Tuning an antibody against a bacterial antitoxin

The surface covered by this antibody lay where helices met loops on the antidote component of a bacterial toxin-antitoxin system. It mixed aromatic and aliphatic side chains with charged ones. All structures and binding effects described here were inferred by computation, and none was observed in an experiment.

Target sequence: MTDWQDRISIDPNVCHGRPCIKGTRIWVSLIVDNLAEGISEQELLAAYPQLTIEDIRAALAYAAEMTRERIIPIPAKATGA

Starting antibody Fv: VH: EVQLVESGGGLVQPGGSLRLSCAASEFSVSSNAMSWVRQAPGKGLEWVSVIFSDGSTYYADSVKGRFTISRDNSKNTLYLQMNSLRAEDTGVYYCARKIGSRLDYWGQGTLVTVSS VL: DIQMTQSPSSLSASVGDRVTITCQASQDIIHGLNWYQQKPGKAPKLLIFDTHLSATGVPSRFSASGSGTDFTFTISSLQPEDIATYYCHQGKTVRTTFGQGTRLEIK

Computed backbone of the complex, before any changes:
């Protein structure tokens, strides 16, 4: 199970307030965009040596969580389908 | 430390041919995308060609059909075969390693002059 | 192909000045924008990649930001050794393109 909460930070002074991998300036969106373009996890690790495989998995877990948070039920959110 | 050393430039007549070489150290040319970028005297940078680790190749329209990018993995060397050279091909030719979106290491360049 | 337009094409500034160069892409390149420094007679050197990430050994006075089509490169306090031409470069597409360059001189 990937625990993204310990690997992602939002700090206005580091990543302009965008989510990034903790201890780096690498945006979560950069990781997700590369994967969506078909770049493999191994290619990403080569291009960004400061990342670990766990960081990549954390970026994906964060993105998945953000899609769930965009569906907001009110009272059992009638429109969140 | 990563190093890229170009060679093979020189003076050539229009319609002639040259082969440029780029010797790489501290990484394998077969495991990385490699590019050629050129610069006409007093002008900006122009991408010429790329070869990807899987061997696929791509070219700028200005050189397509005349230039061929290749590599020799046993010599860890990148090549650019330039045929049917024109005056507008004159410039310094750089090889560079492509990682992700960027060209992270560049050679010193080799000068190609196409003149009568 | 994606066209990259830099502004200004040249500029002159004093040591210690804040210098800003902009780059505009003809279509959305998201964050695939890189910045190179080229000193006279030398090969280009990567300074900033993927919009804002610094290459190894690049001084902290160099920074960059932007997204989509509009990108900015900044030297916070110009030093004499920063005399160079600066290029932006989109690496989003295989047929990668460079801006025309910005020549920087010290007054």
């Amino acid at each position: 199970m990937t625990d993204w909460q310990d690997r992602i930070s939002i700090d206005p002074n580091v990543c302009h307030g965008r989510p990034c991998i903790k201890g780096t300036r690498i945006w979560v969106s950069l990781i997700v965009d590369n994967l969506a373009e078909g770049i493999s996890e191994q290619e990403l690790l080569a291009a960004y040596p400061q990342l670990t495989i766990e960081d990549i998995r954390a970026a994906l877990a964060y993105a998945a969580e953000m899609t769930r948070e965009r569906i907001i039920p009110i009272p059992a959110k009638a429109t969140g389908a | 430390e990563v190093q890229l050393v170009e060679s093979g430039g020189g003076l050539v007549q229009p319609g002639g041919s040259l082969r440029l070489s780029c010797a790489a150290s501290e990484f394998s040319v077969s495991s990385n995308a490699m590019s050629w970028v050129r610069q006409a005297p007093g002008k900006g940078l122009e991408w010429v060609s790329v070869i990807f680790s899987d061997g696929s190749t791509y070219y700028a329209d200005s050189v397509k059909g005349r230039f061929t990018i290749s590599r020799d993995n046993s010599k860890n060397t990148l090549y650019l075969q330039m045929n049917s050279l024109r005056a507008e091909d004159t410039g310094v030719y750089y090889c560079a390693r492509k990682i992700g979106s960027r060209l992270d290491y560049w050679g010193q360049g080799t000068l190609v002059t196409v003149s009568s | 192909d994606i066209q990259m337009t830099q502004s200004p094409s040249s500029l002159s500034a004093s040591v210690g000045d804040r210098v800003t160069i902009t780059c505009q892409a003809s279509q959305d390149i998201i964050h695939g924008l890189n910045w190179y420094q080229q000193k006279p007679g030398k090969a280009p050197k990567l300074l900033i990649f993927d919009t804002h990430l610094s290459a190894t050994g690049v001084p902290s006075r160099f920074s960059a930001s932007g997204s989509g089509t509009d990108f900015t490169f900044t030297i916070s306090s110009l030093q004499p050794e920063d005399i160079a031409t600066y290029y932006c470069h989109q690496g989003k597409t295989v047929r990668t393109t460079f801006g025309q360059g910005t020549r920087l001189e010290i007054k």

Heavy- and light-chain residues carry the prefixes H: and L:, and target residues have none. Numbering is sequential along each chain and follows no antibody scheme.

In the starting model, CDR-H3 met the helical Ala47, and CDR-L1 reached Trp27, Leu30 and Asp33. CDR-L2 stretched from the loop residues Arg25, Ile26 and Trp27 across to Leu30 and Tyr48. A script chose the replacements, and each trial was compared with the baseline, the best design up to that point.

1. L:Thr51→Ile in CDR-L2 came together with L:Arg95→Thr in CDR-L3. The threonine had rested against Trp27, while the arginine had no lasting contact with the target. The modelled interface improved, and the pair entered the baseline. L:Ile51 still met Trp27, L:Thr95 made no stable contact, and L:His31 settled against Asp33. A more hydrophobic neighbor may have suited the tryptophan ring, but neither replacement could be credited alone.

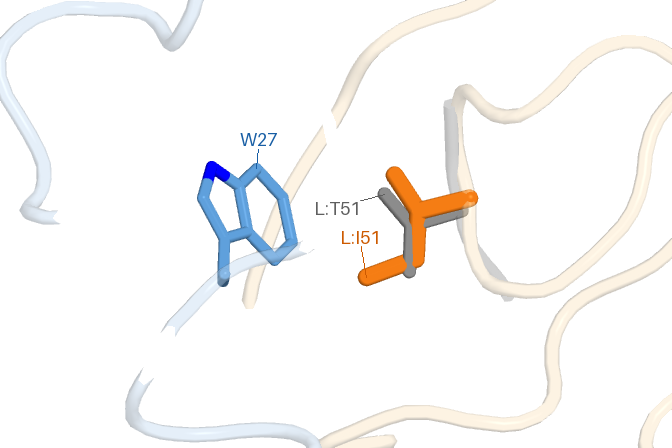
L:Thr51→Ile beside Trp27, with the old side chain in gray, the new one in orange and target residues in blue. Dashes in these pictures mark polar contacts in a single prediction; some don't hold up in repeat predictions, and the text doesn't count them.

2. L:Ile30→Arg changed a CDR-L1 residue that had leaned on Asp33. Predicted binding was stronger, so the arginine was kept. It only grazed Asp33, which left the gain poorly explained by direct contact. A positive charge may simply have been a better neighbor for the carboxylate than a hydrocarbon was.

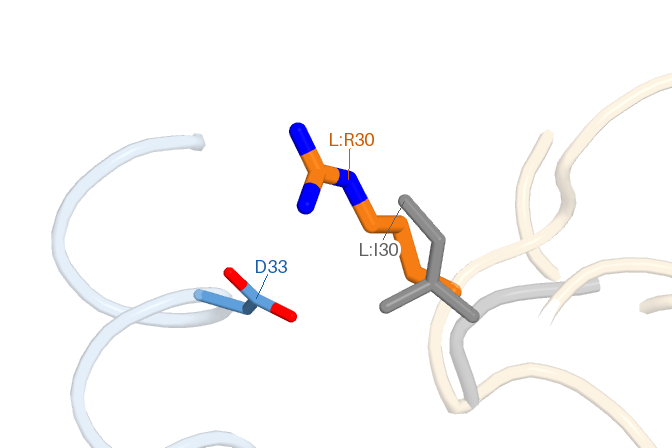
L:Ile30→Arg near Asp33.

3. L:Asp50→Ile and L:Leu53→Val altered CDR-L2 together. The aspartate had touched Leu30 and Tyr48 and hydrogen-bonded to the tyrosine, while the leucine had spanned Arg25, Ile26 and Tyr48. Predicted affinity fell sharply, and the baseline stood. L:Ile50 touched the same residues but could not form the hydrogen bond, and the shorter L:Val53 reached only Arg25. Either loss could have been responsible, and a new contact between L:His52 and Cys15 did not compensate.

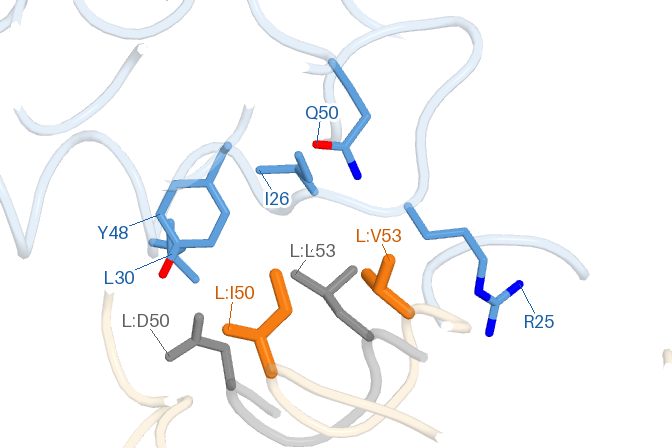
L:Asp50→Ile and L:Leu53→Val with Arg25, Ile26, Leu30 and Tyr48.

4. H:Ile99→Leu moved the branch point of a CDR-H3 side chain lying against Ala47. The modelled interface was essentially unchanged, and isoleucine stayed. Leucine made the same contact, suggesting that the alanine's small methyl group accepted either isomer.

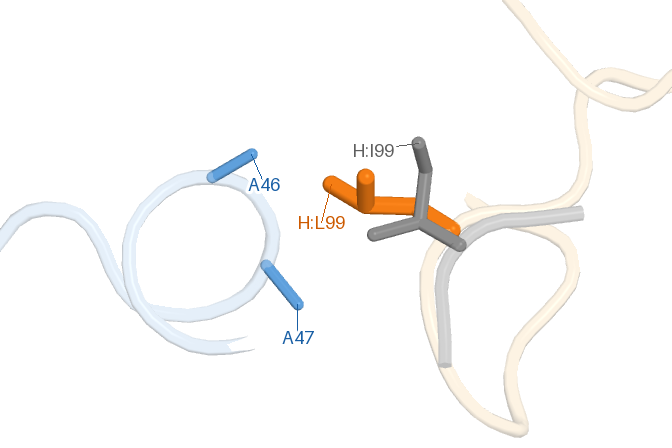
H:Ile99→Leu beside Ala46 and Ala47.

5. L:Ile51→Leu made the same exchange at the CDR-L2 position next to Trp27. The variant underperformed in silico and was dropped. Leucine still touched the tryptophan, and L:Arg30 gained a salt bridge to Asp33, but L:His31 lost its close fit against that aspartate. Isoleucine's branching near the backbone may have positioned the neighboring loops better, although the contacts did not settle the cause.

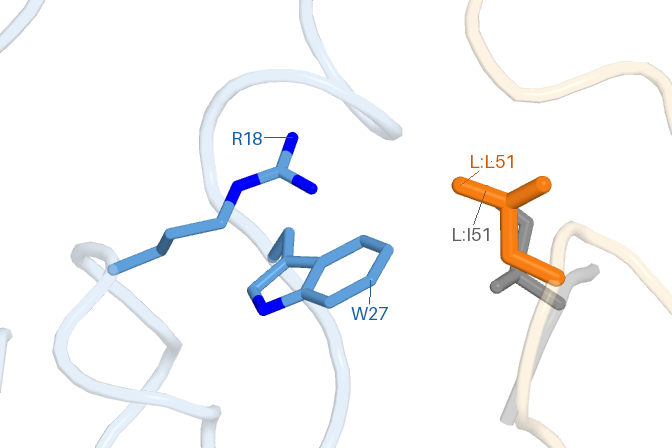
L:Ile51→Leu with Arg18 and Trp27.

6. L:Asp50→Val was paired with L:Leu53→Gly. These removed the aspartate that lay against Leu30 and hydrogen-bonded to Tyr48, and the leucine that covered Arg25, Ile26 and Tyr48. Predicted binding was much weaker, and both were discarded. The variant could not be placed reliably on the target, so its contacts were unknown. Losing a polar anchor along with an entire hydrophobic side chain plausibly left CDR-L2 too little to hold.

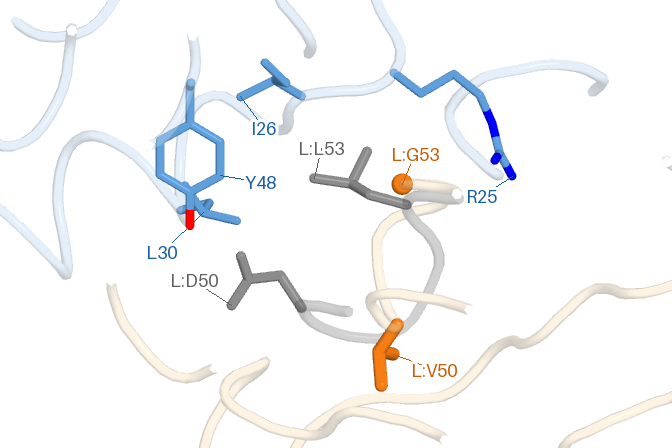
L:Asp50→Val and L:Leu53→Gly, overlaid on the baseline's pose, with Arg25, Ile26, Leu30 and Tyr48.

7. H:Gly100→Asn added a side chain where CDR-H3 had only brushed Ala47. Predicted affinity rose, making this the new baseline. The asparagine hydrogen-bonded to Asn34 and Tyr48 and lay against the tyrosine, although L:Leu53 lost touch with that residue. The gain probably came from occupying space that glycine had left empty.

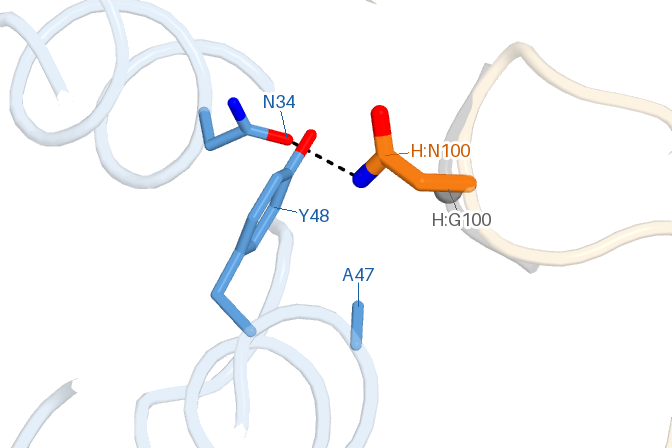
H:Gly100→Asn with Asn34, Ala47 and Tyr48.

8. H:Asn100→Ile exchanged that amide, with its hydrogen bonds to Asn34 and Tyr48, for a branched hydrocarbon. The variant outperformed the baseline in silico and took its place. Isoleucine nestled against Asn34, Ala47 and Tyr48, and L:Leu53 regained its contact with the tyrosine. Nonpolar filling seemed to be worth more here than hydrogen bonds, perhaps because polar groups must give up water to form them.

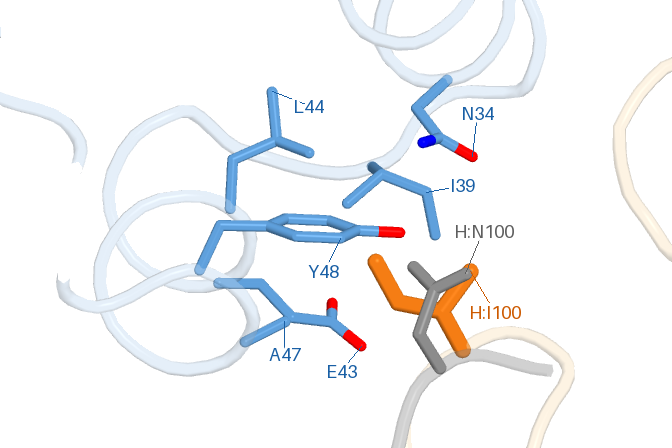
H:Asn100→Ile among Asn34, Ile39, Leu44, Ala47 and Tyr48.

9. L:Phe49→Trp enlarged a framework residue that sat against Tyr48. The modelled interface deteriorated badly, so phenylalanine remained. Tryptophan still touched Tyr48, but H:Ile100 and L:Asp50 no longer fitted closely against it. The larger ring probably crowded a spot where both chains converged.

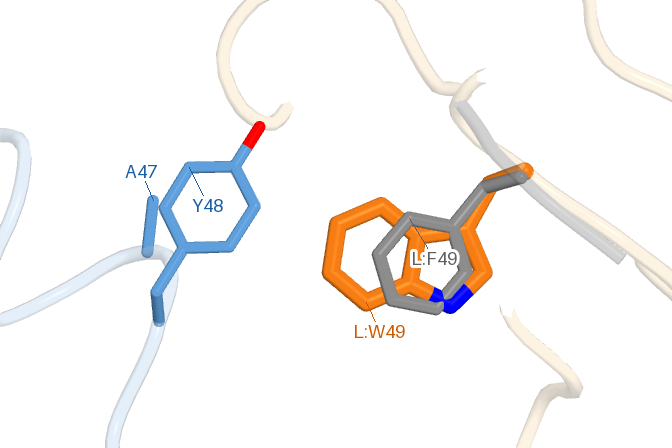
L:Phe49→Trp beside Ala47 and Tyr48.

10. H:Arg102→Lys in CDR-H3 was combined with L:Arg30→Lys in CDR-L1. The former arginine had hydrogen-bonded to the backbone of Ala47, and the latter had only skimmed Asp33. Predicted binding was weaker, and both arginines stayed. Each lysine made only glancing contact with its partner, the backbone hydrogen bond vanished, and H:Ile100 came away from Asn34. Keeping the charges was not enough, and the lost bond was a likely contributor, though the paired replacements could not be separated.

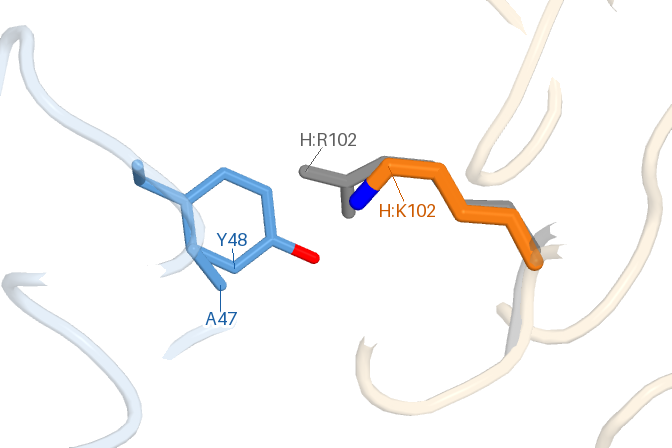
H:Arg102→Lys with Ala47 and Tyr48.

11. H:Ile99→Phe put an aromatic ring where isoleucine had rested on Ala47. Predicted affinity fell steeply, and the replacement was rejected. Phenylalanine touched Ala46 as well as Ala47, but neighboring H:Ile100 traded Asn34 and Tyr48 for Ile39. The added bulk apparently pushed a more valuable residue out of position.

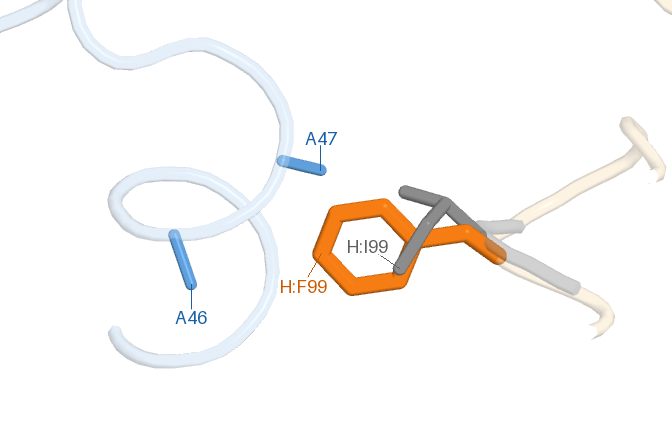
H:Ile99→Phe against Ala46 and Ala47.

12. L:His31→Leu replaced a CDR-L1 residue that by now touched Trp27, Ser29, Leu30 and Asp33, hydrogen-bonding to the serine and the aspartate. The modelled interface deteriorated, and histidine was retained. Leucine kept only Trp27 and Leu30, while L:Leu53 slipped away from Tyr48. Histidine probably suited this mixed patch because its ring could serve polar and nonpolar neighbors at once.

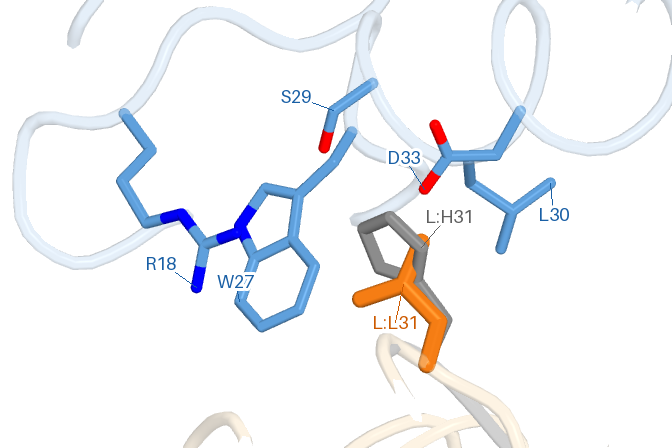
L:His31→Leu with Trp27, Ser29, Leu30 and Asp33.

13. H:Ile100→Lys brought a long, positively charged side chain to the spot between Asn34, Ala47 and Tyr48. It underperformed heavily in silico, leaving the baseline as it was. Lysine touched Asn34 and Ala47 and hydrogen-bonded to the asparagine, but it missed Tyr48. That loss, along with the cost of partly burying a charge, probably outweighed the new bond.

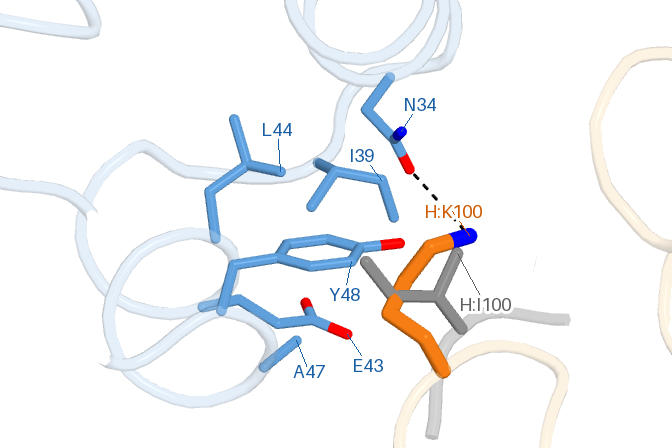
H:Ile100→Lys among Asn34, Glu43, Leu44, Ala47 and Tyr48.

14. H:Ile99→Leu revisited the Ala47 contact, this time with isoleucine next door at H:100. Predicted affinity stayed about level, and the baseline did not change. Leucine again lay against Ala47, so tolerance for the two isomers appeared to hold with either neighbor.

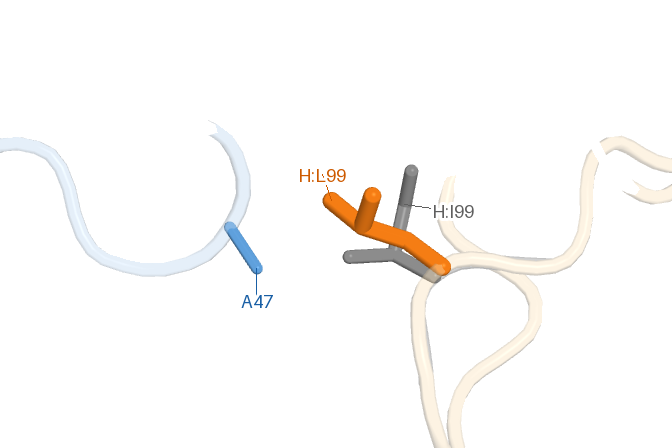
H:Ile99→Leu next to Ala47.

15. H:Arg102→Met accompanied L:His52→Ile in CDR-L2. The arginine had bonded to the Ala47 backbone. The histidine had touched His16, Arg25 and Trp27, with hydrogen bonds to His16 and to both the side chain and backbone of Arg25. Predicted binding came out weaker, and neither was adopted. H:Met102 merely brushed Tyr48, and H:Ile100 lost Asn34. L:Ile52 kept its own backbone bond to Arg25 and still touched Arg25 and Trp27, but lost His16. Both replacements removed side-chain hydrogen bonds, so either could have contributed.

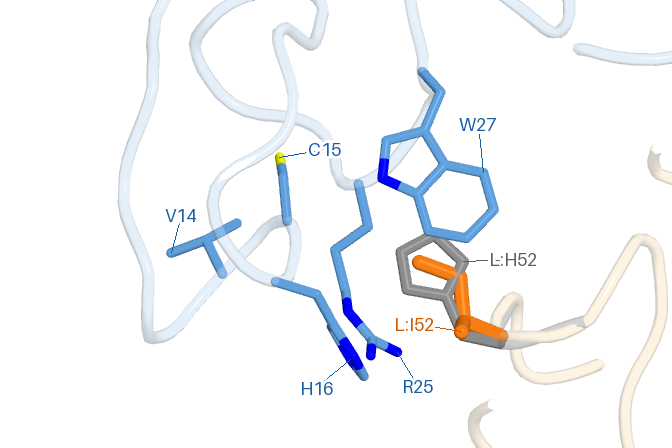
L:His52→Ile with His16, Arg25 and Trp27.

16. H:Arg102→Val, made alone, shortened the side chain that reached the Ala47 backbone. Predicted affinity fell, and arginine was kept. Valine found no lasting contact, and H:Ile100 lost both Asn34 and Tyr48. Since H:Ile100 had left Asn34 in every variant lacking this arginine, its hydrogen bond may have steadied the whole CDR-H3 loop.

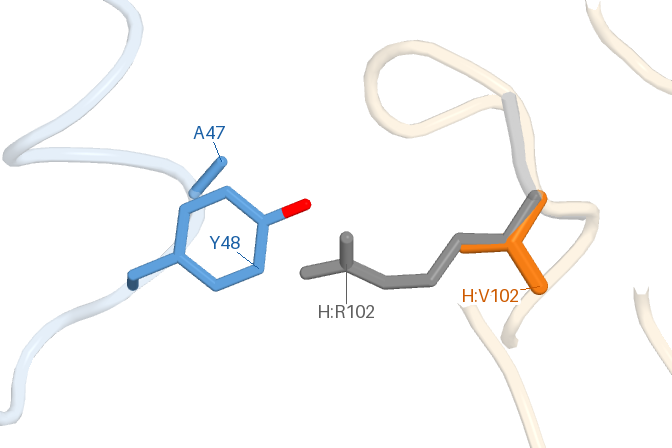
H:Arg102→Val near Ala47 and Tyr48.

17. H:Ile100→Asp placed a short acidic side chain where isoleucine had met Asn34, Ala47 and Tyr48. The modelled interface deteriorated markedly, and the variant was set aside. Aspartate touched and hydrogen-bonded to Tyr48 but gave up Asn34 and Ala47, and L:His31 sat less snugly against Asp33. A carboxylate was probably costly to bury here, particularly with Glu43 in the vicinity.

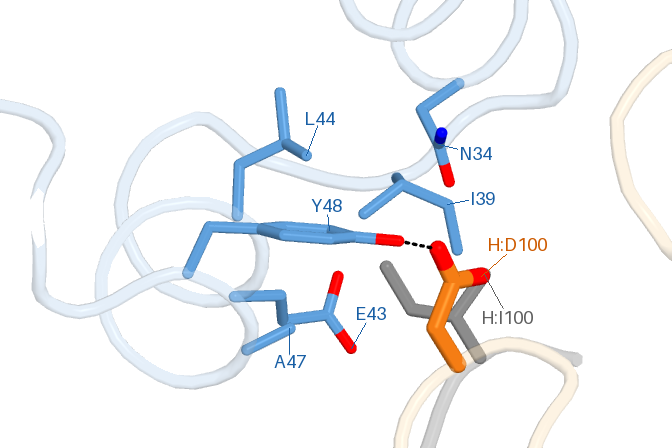
H:Ile100→Asp among Asn34, Glu43, Leu44, Ala47 and Tyr48.

18. H:Ile100→Ser tried a small, uncharged polar residue against the same Asn34, Ala47 and Tyr48. Predicted binding was far weaker, and isoleucine remained. Serine offered only a hydrogen bond to Tyr48. With no charge to blame, the likeliest cause was the loss of the close nonpolar fit.

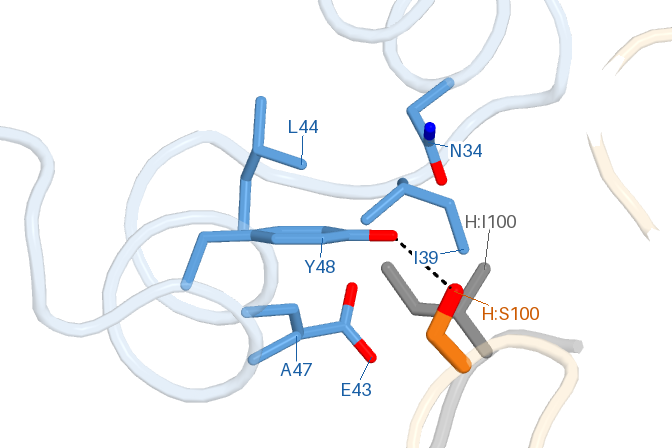
H:Ile100→Ser among Asn34, Ile39, Leu44, Ala47 and Tyr48.

The best design overall came from trial 8 and carried H:Gly100→Ile, L:Ile30→Arg, L:Thr51→Ile and L:Arg95→Thr. It far outperformed the starting antibody in silico, and its interface was predicted with confidence.

Final design: VH: EVQLVESGGGLVQPGGSLRLSCAASEFSVSSNAMSWVRQAPGKGLEWVSVIFSDGSTYYADSVKGRFTISRDNSKNTLYLQMNSLRAEDTGVYYCARKIISRLDYWGQGTLVTVSS VL: DIQMTQSPSSLSASVGDRVTITCQASQDIRHGLNWYQQKPGKAPKLLIFDIHLSATGVPSRFSASGSGTDFTFTISSLQPEDIATYYCHQGKTVTTTFGQGTRLEIK

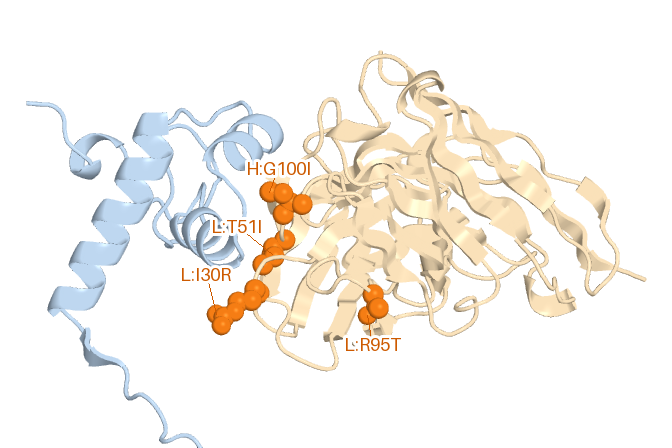
The final complex, with the target in pale blue, the binder in pale orange and side chains that differ from the start as orange spheres.

The predictions favored a binder that surrounded Tyr48 without crowding it. H:100 did best with a branched hydrophobic side chain, isoleucine, filling the space by Asn34, Ala47 and Tyr48. Phenylalanine at L:49, a hydrogen-bonding aspartate at L:50 and leucine at L:53 completed that enclosure, though the last two were only tested together. At Ala47, the models preferred a medium aliphatic residue at H:99 and an arginine at H:102 that could reach the backbone.

Around Trp27, the predictions favored isoleucine over leucine at L:51, and a histidine at L:31 able to bond to Ser29 and Asp33. Arginine at L:30 suited the neighborhood of Asp33. Histidine at L:52 linked His16 and Arg25, although its contribution was never isolated.

The things to avoid, by these predictions, were larger rings at H:99 or L:49, charged or small side chains at H:100, and nonpolar replacements for the hydrogen-bonding residues at L:31 and H:102. A new hydrogen bond or salt bridge was no guarantee of stronger predicted binding when a close fit was lost in exchange.